Engineer: The target is a TetR family regulatory protein from Yersinia: MTKARAIGRPSRGTKALSKTEVLNVALELLDENGEQKVSFRLIAQRLGVTAMAVAHHVGSRSSMFKQLASEIFADMGEPPAGETPSERLHFLLGRYCDVVLAHPNLVRYIFSDPTLFPEQLAKLTELIRSNIAALTVNEQPDMLLNIIVDYTHGFALSVTAGEYDAESQRCSYRQGLDWIIRRIPAPQD

The starting design is a 66-residue minibinder: DEIEIAFFRFRFSMNKLKKEKKVLLSLGDDDDDPDTFDHIERYFDYQRNYYFEYFIDKIIILLKEE

Predicted complex (target, then binder):
């Protein structure tokens, strides 16, 4: 029979809370209820810790959402597959479409506050711009970029409205995107 | 003042979106599937409503500060 290890070590840091755990709960709350229902109090309540412990791991609420966006969009700046600029555009926007369908409330929220915009989405935008530029005959490449961005933004907002199922939304988005890409003017002569 | 600036920004954003839609529609031709245009139009309508709601919220916040 052994004595309990009563040379008890002071318990420092109560629960081994990680930043990843905080961000996962923040994402769950965001996906369930939108950004208005994401607070350090609610996150702490789910994790069984204090709101101060949450803040210690992620900083401010704004910093937390920046970190979450950076994680969720981590792959959006990676080089696209595809042999042609048109194929690369479909790859880039199809990959982004999957994230919109998985986390529409996050996408809507970062569009409402430009300070939350992660570097990976800026890289995605430049990849789209360069592939549009490879297709166009100099008509108005920034106008075509803006059209695709605003079209995609409207798609994300329609997903948050919840009027249609996810597969129907994916099909509609891809159909319109294909139409837009096929209409980008090509060089002649 | 701040309210006038906010109103100008709303109008500018709406004019931008209207110009983009006009350019997009000019790329179409008579053979296009009308359902494709309806899908595109619907997404632009969601984007338009977003700019309007965002602008209205900013106006309400500015009026409350006074």
């Amino acid at each position: 029979m052994t004595k309990a290890r009563a040379i008890g070590r002071p318990s420092r840091g109560t629960k081994a809370l990680s930043k990843t755990e905080v961000l996962n709960v923040a994402l769950e709350l965001l996906d369930e209820n939108g950004e208005q229902k994401v607070s350090f109090r609610l996150i702490a309540q789910r994790l069984g810790v204090t709101a101060m412990a949450v803040a210690h791991h992620v900083g401010s609420r704004s910093s937390m959402f920046k970190q979450l966006a950076s994680e969720i969009f981590a792959d959006m700046g990676e080089p696209p597959a595809g042999e042609t600029p048109s194929e690369r555009l479909h790859f880039l926007l199809g990959r982004y479409c999957d994230v919109v369908l998985a986390h529409p409330n996050l996408v809507r929220y970062i569009f409402s506050d430009p300070t939350l915009f992660p570097e990976q989405l800026a890289k995605l935008t430049e990849l789209i711009r360069s592939n549009i530029a490879a297709l166009t005959v100099n008509e108005q490449p920034d106008m075509l970029l803006n059209i695709i961005v605003d079209y995609t933004h409207g798609f994300a907002l329609s997903v948050t409205a919840g009027e249609y199922d996810a597969e129907s939304q994916r099909c509609s988005y891809r159909q319109g995107l294909d139409w837009i890409i096929r209409r980008i003017p090509a060089p002649q002569d | 003042d701040e309210i006038e600036i906010a109103f100008f920004r709303f109008r500018f954003s709406m004019n931008k979106l209207k110009k983009e839609k006009k350019v997009l529609l000019s790329l179409g031709d008579d053979d296009d599937d009308p359902d494709t245009f309806d899908h595109i139009e619907r997404y632009f309508d969601y984007q338009r409503n977003y700019y309007f709601e965002y602008f209205i919220d900013k106006i309400i916040i500015l009026l409350k500060e006074e």

How does it sit?

Analyst: Two binder helices lie against a helical face of the target. The first puts Lys16, Leu17 and Glu20 around target Asp150. The second runs from target Trp179, past Tyr151, to Phe111. All structures and outcomes here are computed, not measured.

Engineer: Binder Glu20 lies against target Met143, Asn146, Ile147 and Asp150, while Gln47 hydrogen-bonds to target Asp150 and His153. With Glu20Gln/Gln47Lys, does the binder become less sticky?

Analyst: Yes, it is predicted to be far less sticky. No reliable pose emerges, so contacts cannot explain the loss. The starting design remains our template, the best so far.

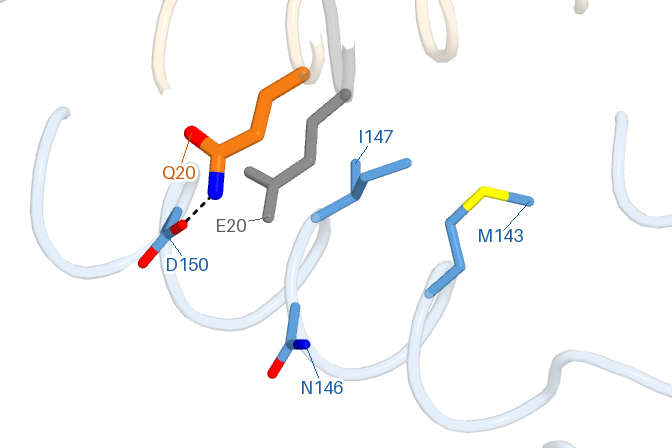
Glu20Gln, with the old side chain gray, the new one orange, and target Met143, Asn146, Ile147 and Asp150 blue. Throughout, dashed lines are the polar contacts of just the one model drawn; a bond that most other predictions lack is treated as absent in the text.

Engineer: Val23Gly/Gln47Asn changes that glutamine and a valine touching target Met143 and Ile147. Is this variant predicted to be the better binder?

Analyst: No, predicted far worse, with no trustworthy placement. Glycine may cost packing and helix stability, and asparagine may be too short.

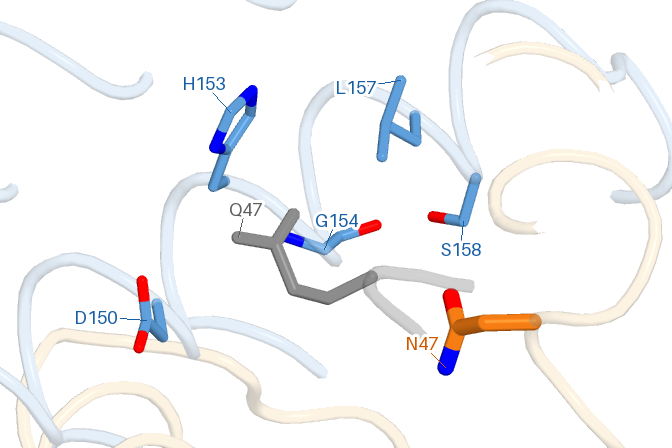
Gln47Asn overlaid on the template's pose, near target Asp150 and His153.

Engineer: Binder Leu27 touches target Arg183 and makes a backbone hydrogen bond to it. Binder Tyr43 contacts target Tyr151, Gly154, Phe155, Ser158, Ser172 and Tyr173, and hydrogen-bonds to Gln169. Does Leu27Met/Tyr43His reduce affinity?

Analyst: No, it raises predicted affinity and becomes the template. Met27 loses the hydrogen bond but touches target Leu144 and Trp179 as well as Arg183. His43 keeps only target Tyr151, Gly154 and Phe155. Methionine's nonpolar reach or histidine's compactness may help, though neither swap is isolated.

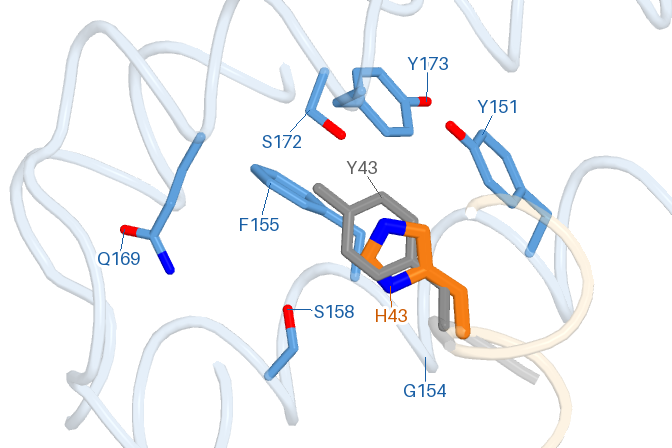
Tyr43His among target Tyr151, Gly154, Phe155 and Gln169.

Engineer: Binder Ile40 nestles against target Tyr151, Gly176, Trp179 and Ile180, and Glu20 still neighbors target Asp150. Is Glu20Asp/Ile40Arg likely to make the binder stickier?

Analyst: No, it is predicted to be much less sticky, and its position is uncertain. Arginine probably forces a long, charged side chain into a largely nonpolar pocket, while aspartate keeps glutamate's charge with less reach.

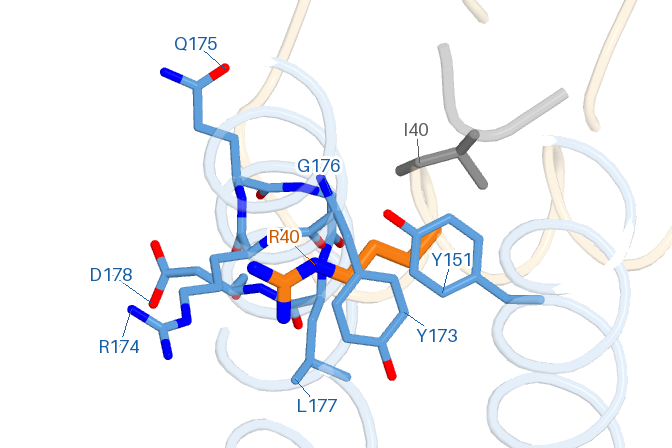
Ile40Arg overlaid on the template's pose, near target Tyr151 and Gly176.

Engineer: Lys19Phe/Ile40Tyr replaces the same pocket residue and a lysine that grazes target Met143. Does it weaken the interaction?

Analyst: Yes, the modelled interaction weakens sharply, leaving no dependable pose. Tyrosine may be too bulky for the pocket, though Phe19 could contribute.

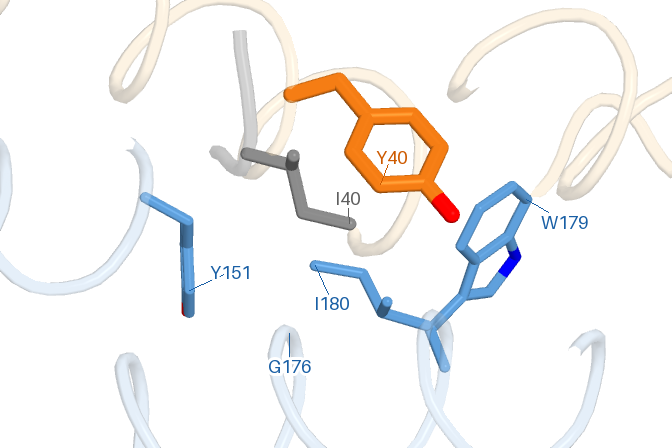
Ile40Tyr overlaid on the template's pose, among target Tyr151, Gly176, Trp179 and Ile180.

Engineer: Binder Leu17 rests on target Asp150, and binder His39 now hydrogen-bonds to target Tyr151 and Ser172. What does Leu17Lys/His39Arg do to binding?

Analyst: It greatly weakens predicted binding, and no clear arrangement appears. Lysine near an aspartate sounds attractive, but arginine may be unable to reproduce histidine's hydrogen bonds. Either swap could be responsible.

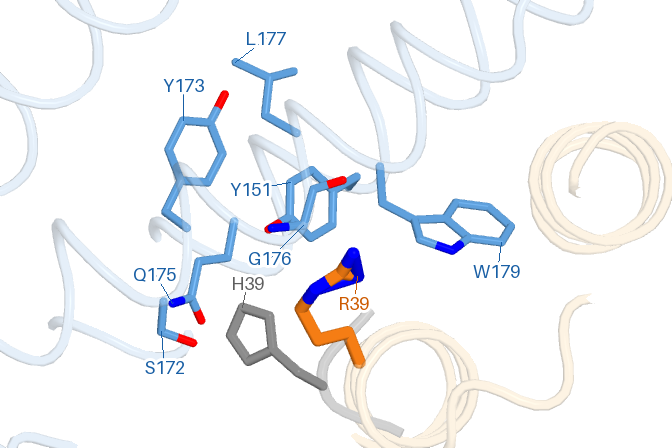
His39Arg overlaid on the template's pose, near target Tyr151 and Ser172.

Engineer: Binder Ile40 and His43 both touch target Tyr151. With Ile40Asn/His43Trp, does the binder become less sticky?

Analyst: Yes, far less sticky in the prediction, with no credible pose. Asparagine plausibly gives up hydrophobic packing, and tryptophan may crowd the target helix around Gly154.

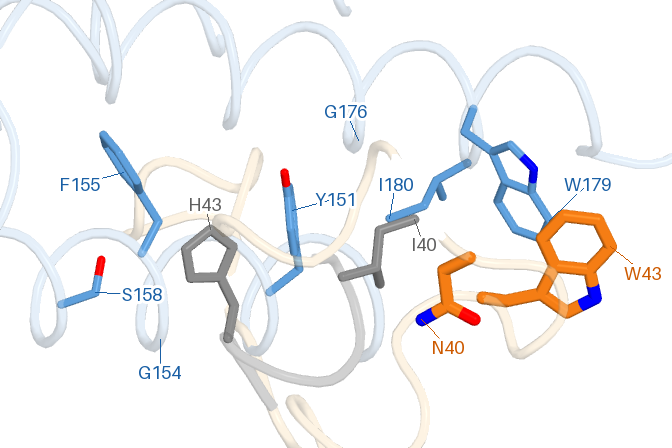
Ile40Asn/His43Trp overlaid on the template's pose, near target Tyr151, Gly154 and Trp179.

Engineer: Gly28, in the binder's loop, only brushes target Trp179 and Arg183. Is Gly28Ile/Ile40Leu, which also changes the pocket residue, predicted to be the better binder?

Analyst: No, predicted comparable, so the template stays. Ile28 rests on target Trp179, and Leu40 keeps isoleucine's partners, while binder Gln47 loses target His153. The pocket seems to tolerate another aliphatic side chain of the same size.

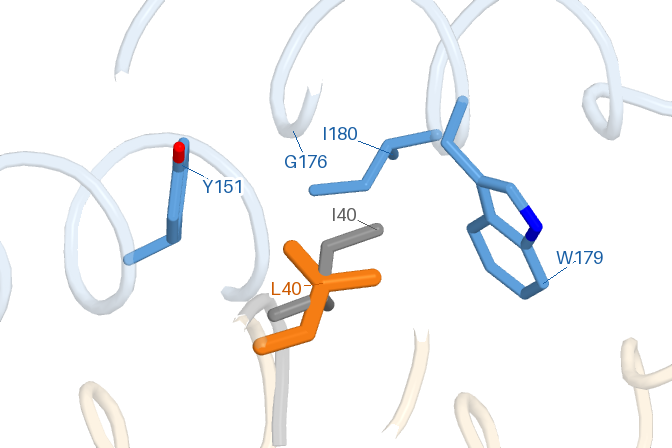
Ile40Leu among target Tyr151, Gly176, Trp179 and Ile180.

Engineer: Ile40Thr/His43Tyr again changes that pair beside target Tyr151. Does it reduce affinity?

Analyst: Yes, computed affinity falls steeply, and the placement is unreliable. Tyr43 is accommodated in the starting design, so suspicion falls on the smaller, more polar threonine, without proof.

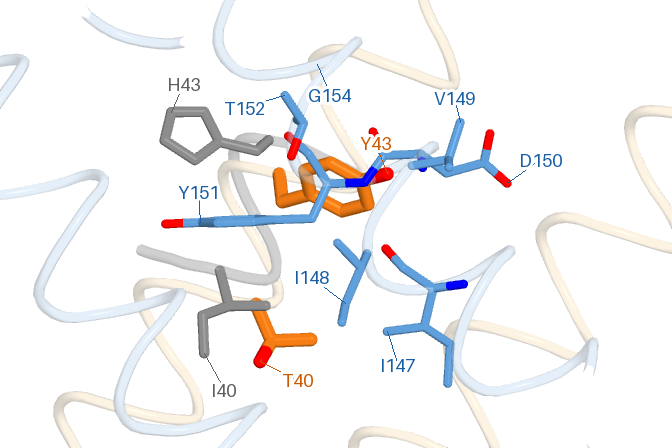
Ile40Thr/His43Tyr overlaid on the template's pose, near target Ile147, Tyr151 and Gly154.

Engineer: Binder Thr36 touches target Trp179, and Gln47 both contacts and hydrogen-bonds to target Asp150 and His153. Is Thr36Met/Gln47Leu likely to make the binder stickier?

Analyst: Yes, it is expected to be stickier, and both swaps join the template. Met36 spans target Gln175 and Trp179. Leu47 keeps glutamine's neighbors without the hydrogen bonds, and binder Tyr50 gains target Phe111. Those bonds appear dispensable, perhaps offset by nonpolar packing from two helix-friendly residues.

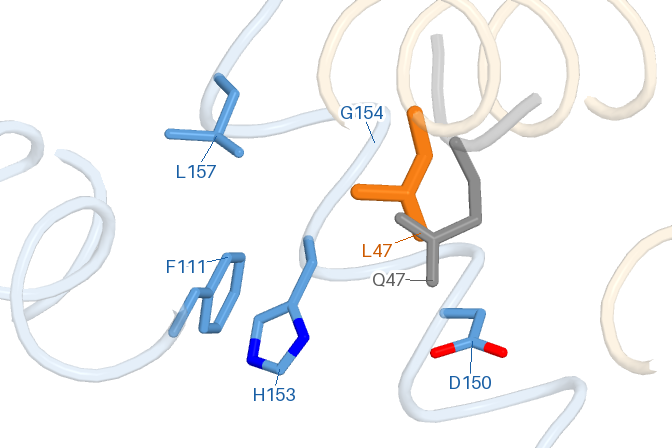
Gln47Leu near target Phe111, Asp150 and His153.

Engineer: Binder Glu20 remains close to the like-charged target Asp150, and binder Tyr51 scarcely reaches target Phe111. Does Glu20Phe/Tyr51His weaken the interaction?

Analyst: Yes, the predicted interaction is far weaker, with no convincing pose. Removing the like charge does not suffice here, and there are no reliable contacts to show why.

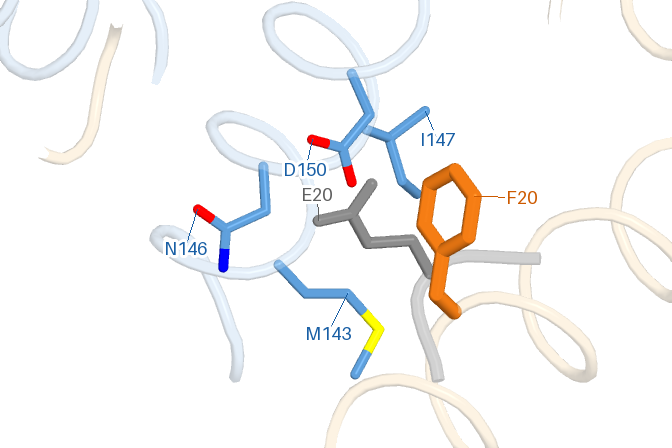
Glu20Phe beside target Met143, Asn146, Ile147 and Asp150.

Engineer: Glu20Asn/Phe44His changes that glutamate and a ring lying against target Ile147, Asp150 and Tyr151. What does it do to binding?

Analyst: It weakens modelled binding greatly. Asn20 hydrogen-bonds to target Asp150 but loses the wider packing, and His44 retains only that aspartate. Binder Lys16 also loses its salt bridge to it. The new hydrogen bond apparently cannot repay these losses.

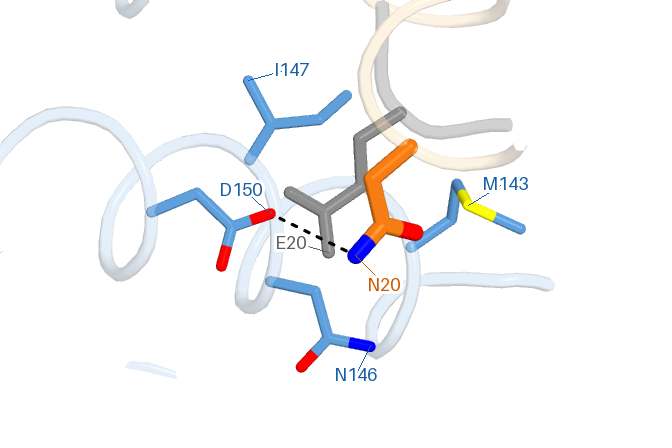
Glu20Asn beside target Met143, Asn146, Ile147 and Asp150.

Engineer: Binder Tyr50 touches target Phe111, and binder Tyr54 touches target Ser112. With Tyr50Trp/Tyr54His, does the binder become less sticky?

Analyst: No, it is predicted to be about equally sticky, and the template is unchanged. Trp50 covers target Phe111, Ser112 and Leu157, while His54 keeps the serine. Broader contact at this end brings no evident net gain.

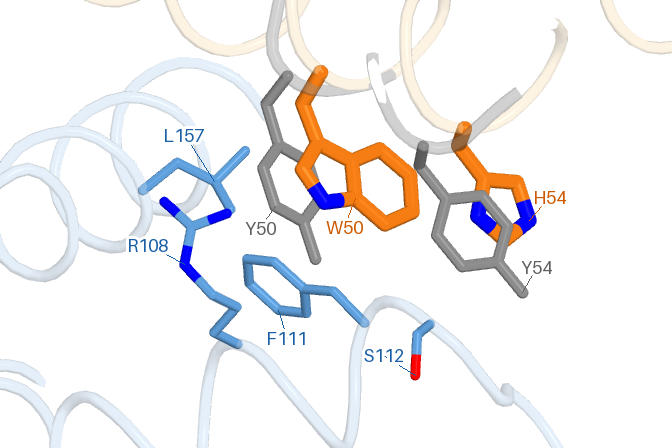
Tyr50Trp/Tyr54His near target Arg108, Phe111, Ser112 and Leu157.

Engineer: Binder Gly28 skims target Trp179, and binder Tyr46 lies on target Leu157 and Ser158. Is Gly28Ala/Tyr46Thr predicted to be the better binder?

Analyst: Yes, predicted better, making it the template. Ala28 settles against target Trp179, although binder Phe37 loses that contact. Thr46 keeps tyrosine's partners and adds target Gly154. A smaller residue may sit closer to the target helix, or alanine may steady the loop.

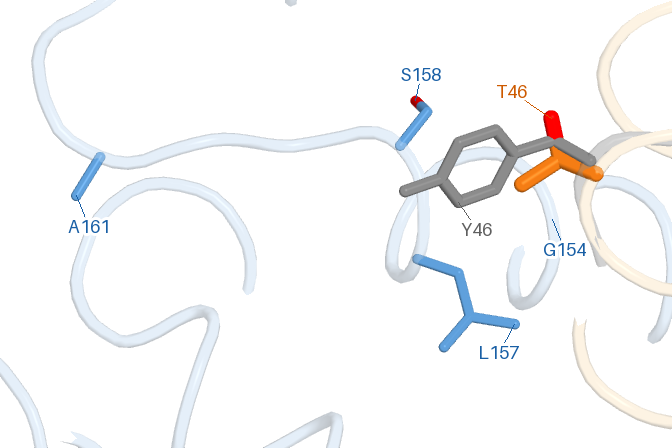
Tyr46Thr beside target Gly154, Leu157, Ser158 and Ala161.

Engineer: Glu20Arg/Thr46Ile replaces that threonine and the glutamate, which now touches target Asn146, Ile147 and Asp150. Does it reduce affinity?

Analyst: Yes, predicted affinity drops, so neither swap is kept. Ile46 has threonine's partners. Arg20 adds target Met143 and forms a salt bridge with target Asp150, but binder Lys16 loses its own. Arginine may simply displace an existing charge partner.

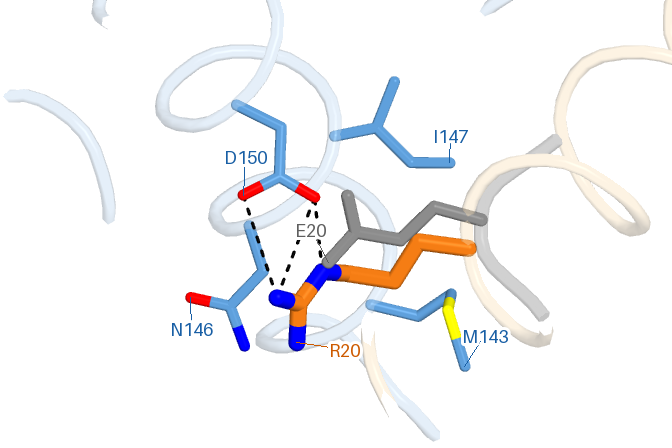
Glu20Arg beside target Met143, Asn146, Ile147 and Asp150.

Engineer: Which design comes out best overall?

Analyst: The one carrying Leu27Met/Gly28Ala/Thr36Met/Tyr43His/Tyr46Thr/Gln47Leu. It is predicted to bind far better than the start, with a confidently modelled interface: DEIEIAFFRFRFSMNKLKKEKKVLLSMADDDDDPDMFDHIERHFDTLRNYYFEYFIDKIIILLKEE

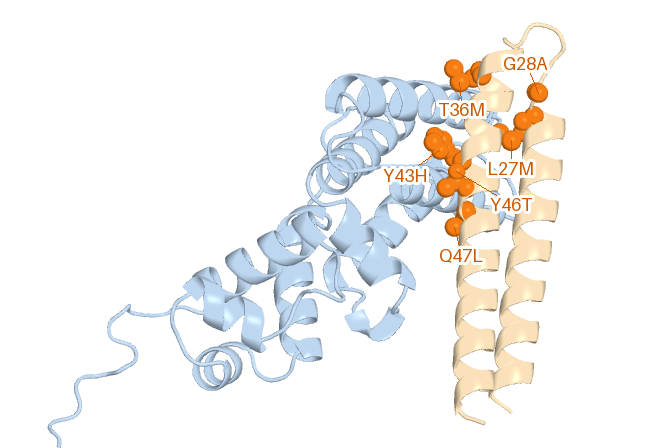
The final complex, with the target pale blue, the binder pale orange, and side chains differing from the start as orange spheres.

Engineer: What does this target want from a binder?

Analyst: Since the swaps come in pairs, individual preferences are inferences. The predictions favor nonpolar coverage around target Trp179 and Arg183, from binder Met27, Ala28 and Met36, with isoleucine or leucine at position 40. Binder Asp32 adds a salt bridge to that arginine.

Along the binder's second helix, they favor His39 hydrogen-bonding to target Tyr151 and Ser172, and compact His43 and Thr46 over target Gly154. Binder Phe44 covers target Ile147 and Tyr151, while binder Leu47 and an aromatic residue at 50 meet target Phe111. Around target Asp150, they favor keeping binder Lys16, Leu17 and Glu20: despite the like charge, every variant replacing that glutamate fares worse.

They disfavor variants with charged, polar or bulky residues at binder position 40, arginine at 39, tryptophan at 43, or lysine or asparagine at 47, and those that gain a polar contact while losing Lys16's salt bridge.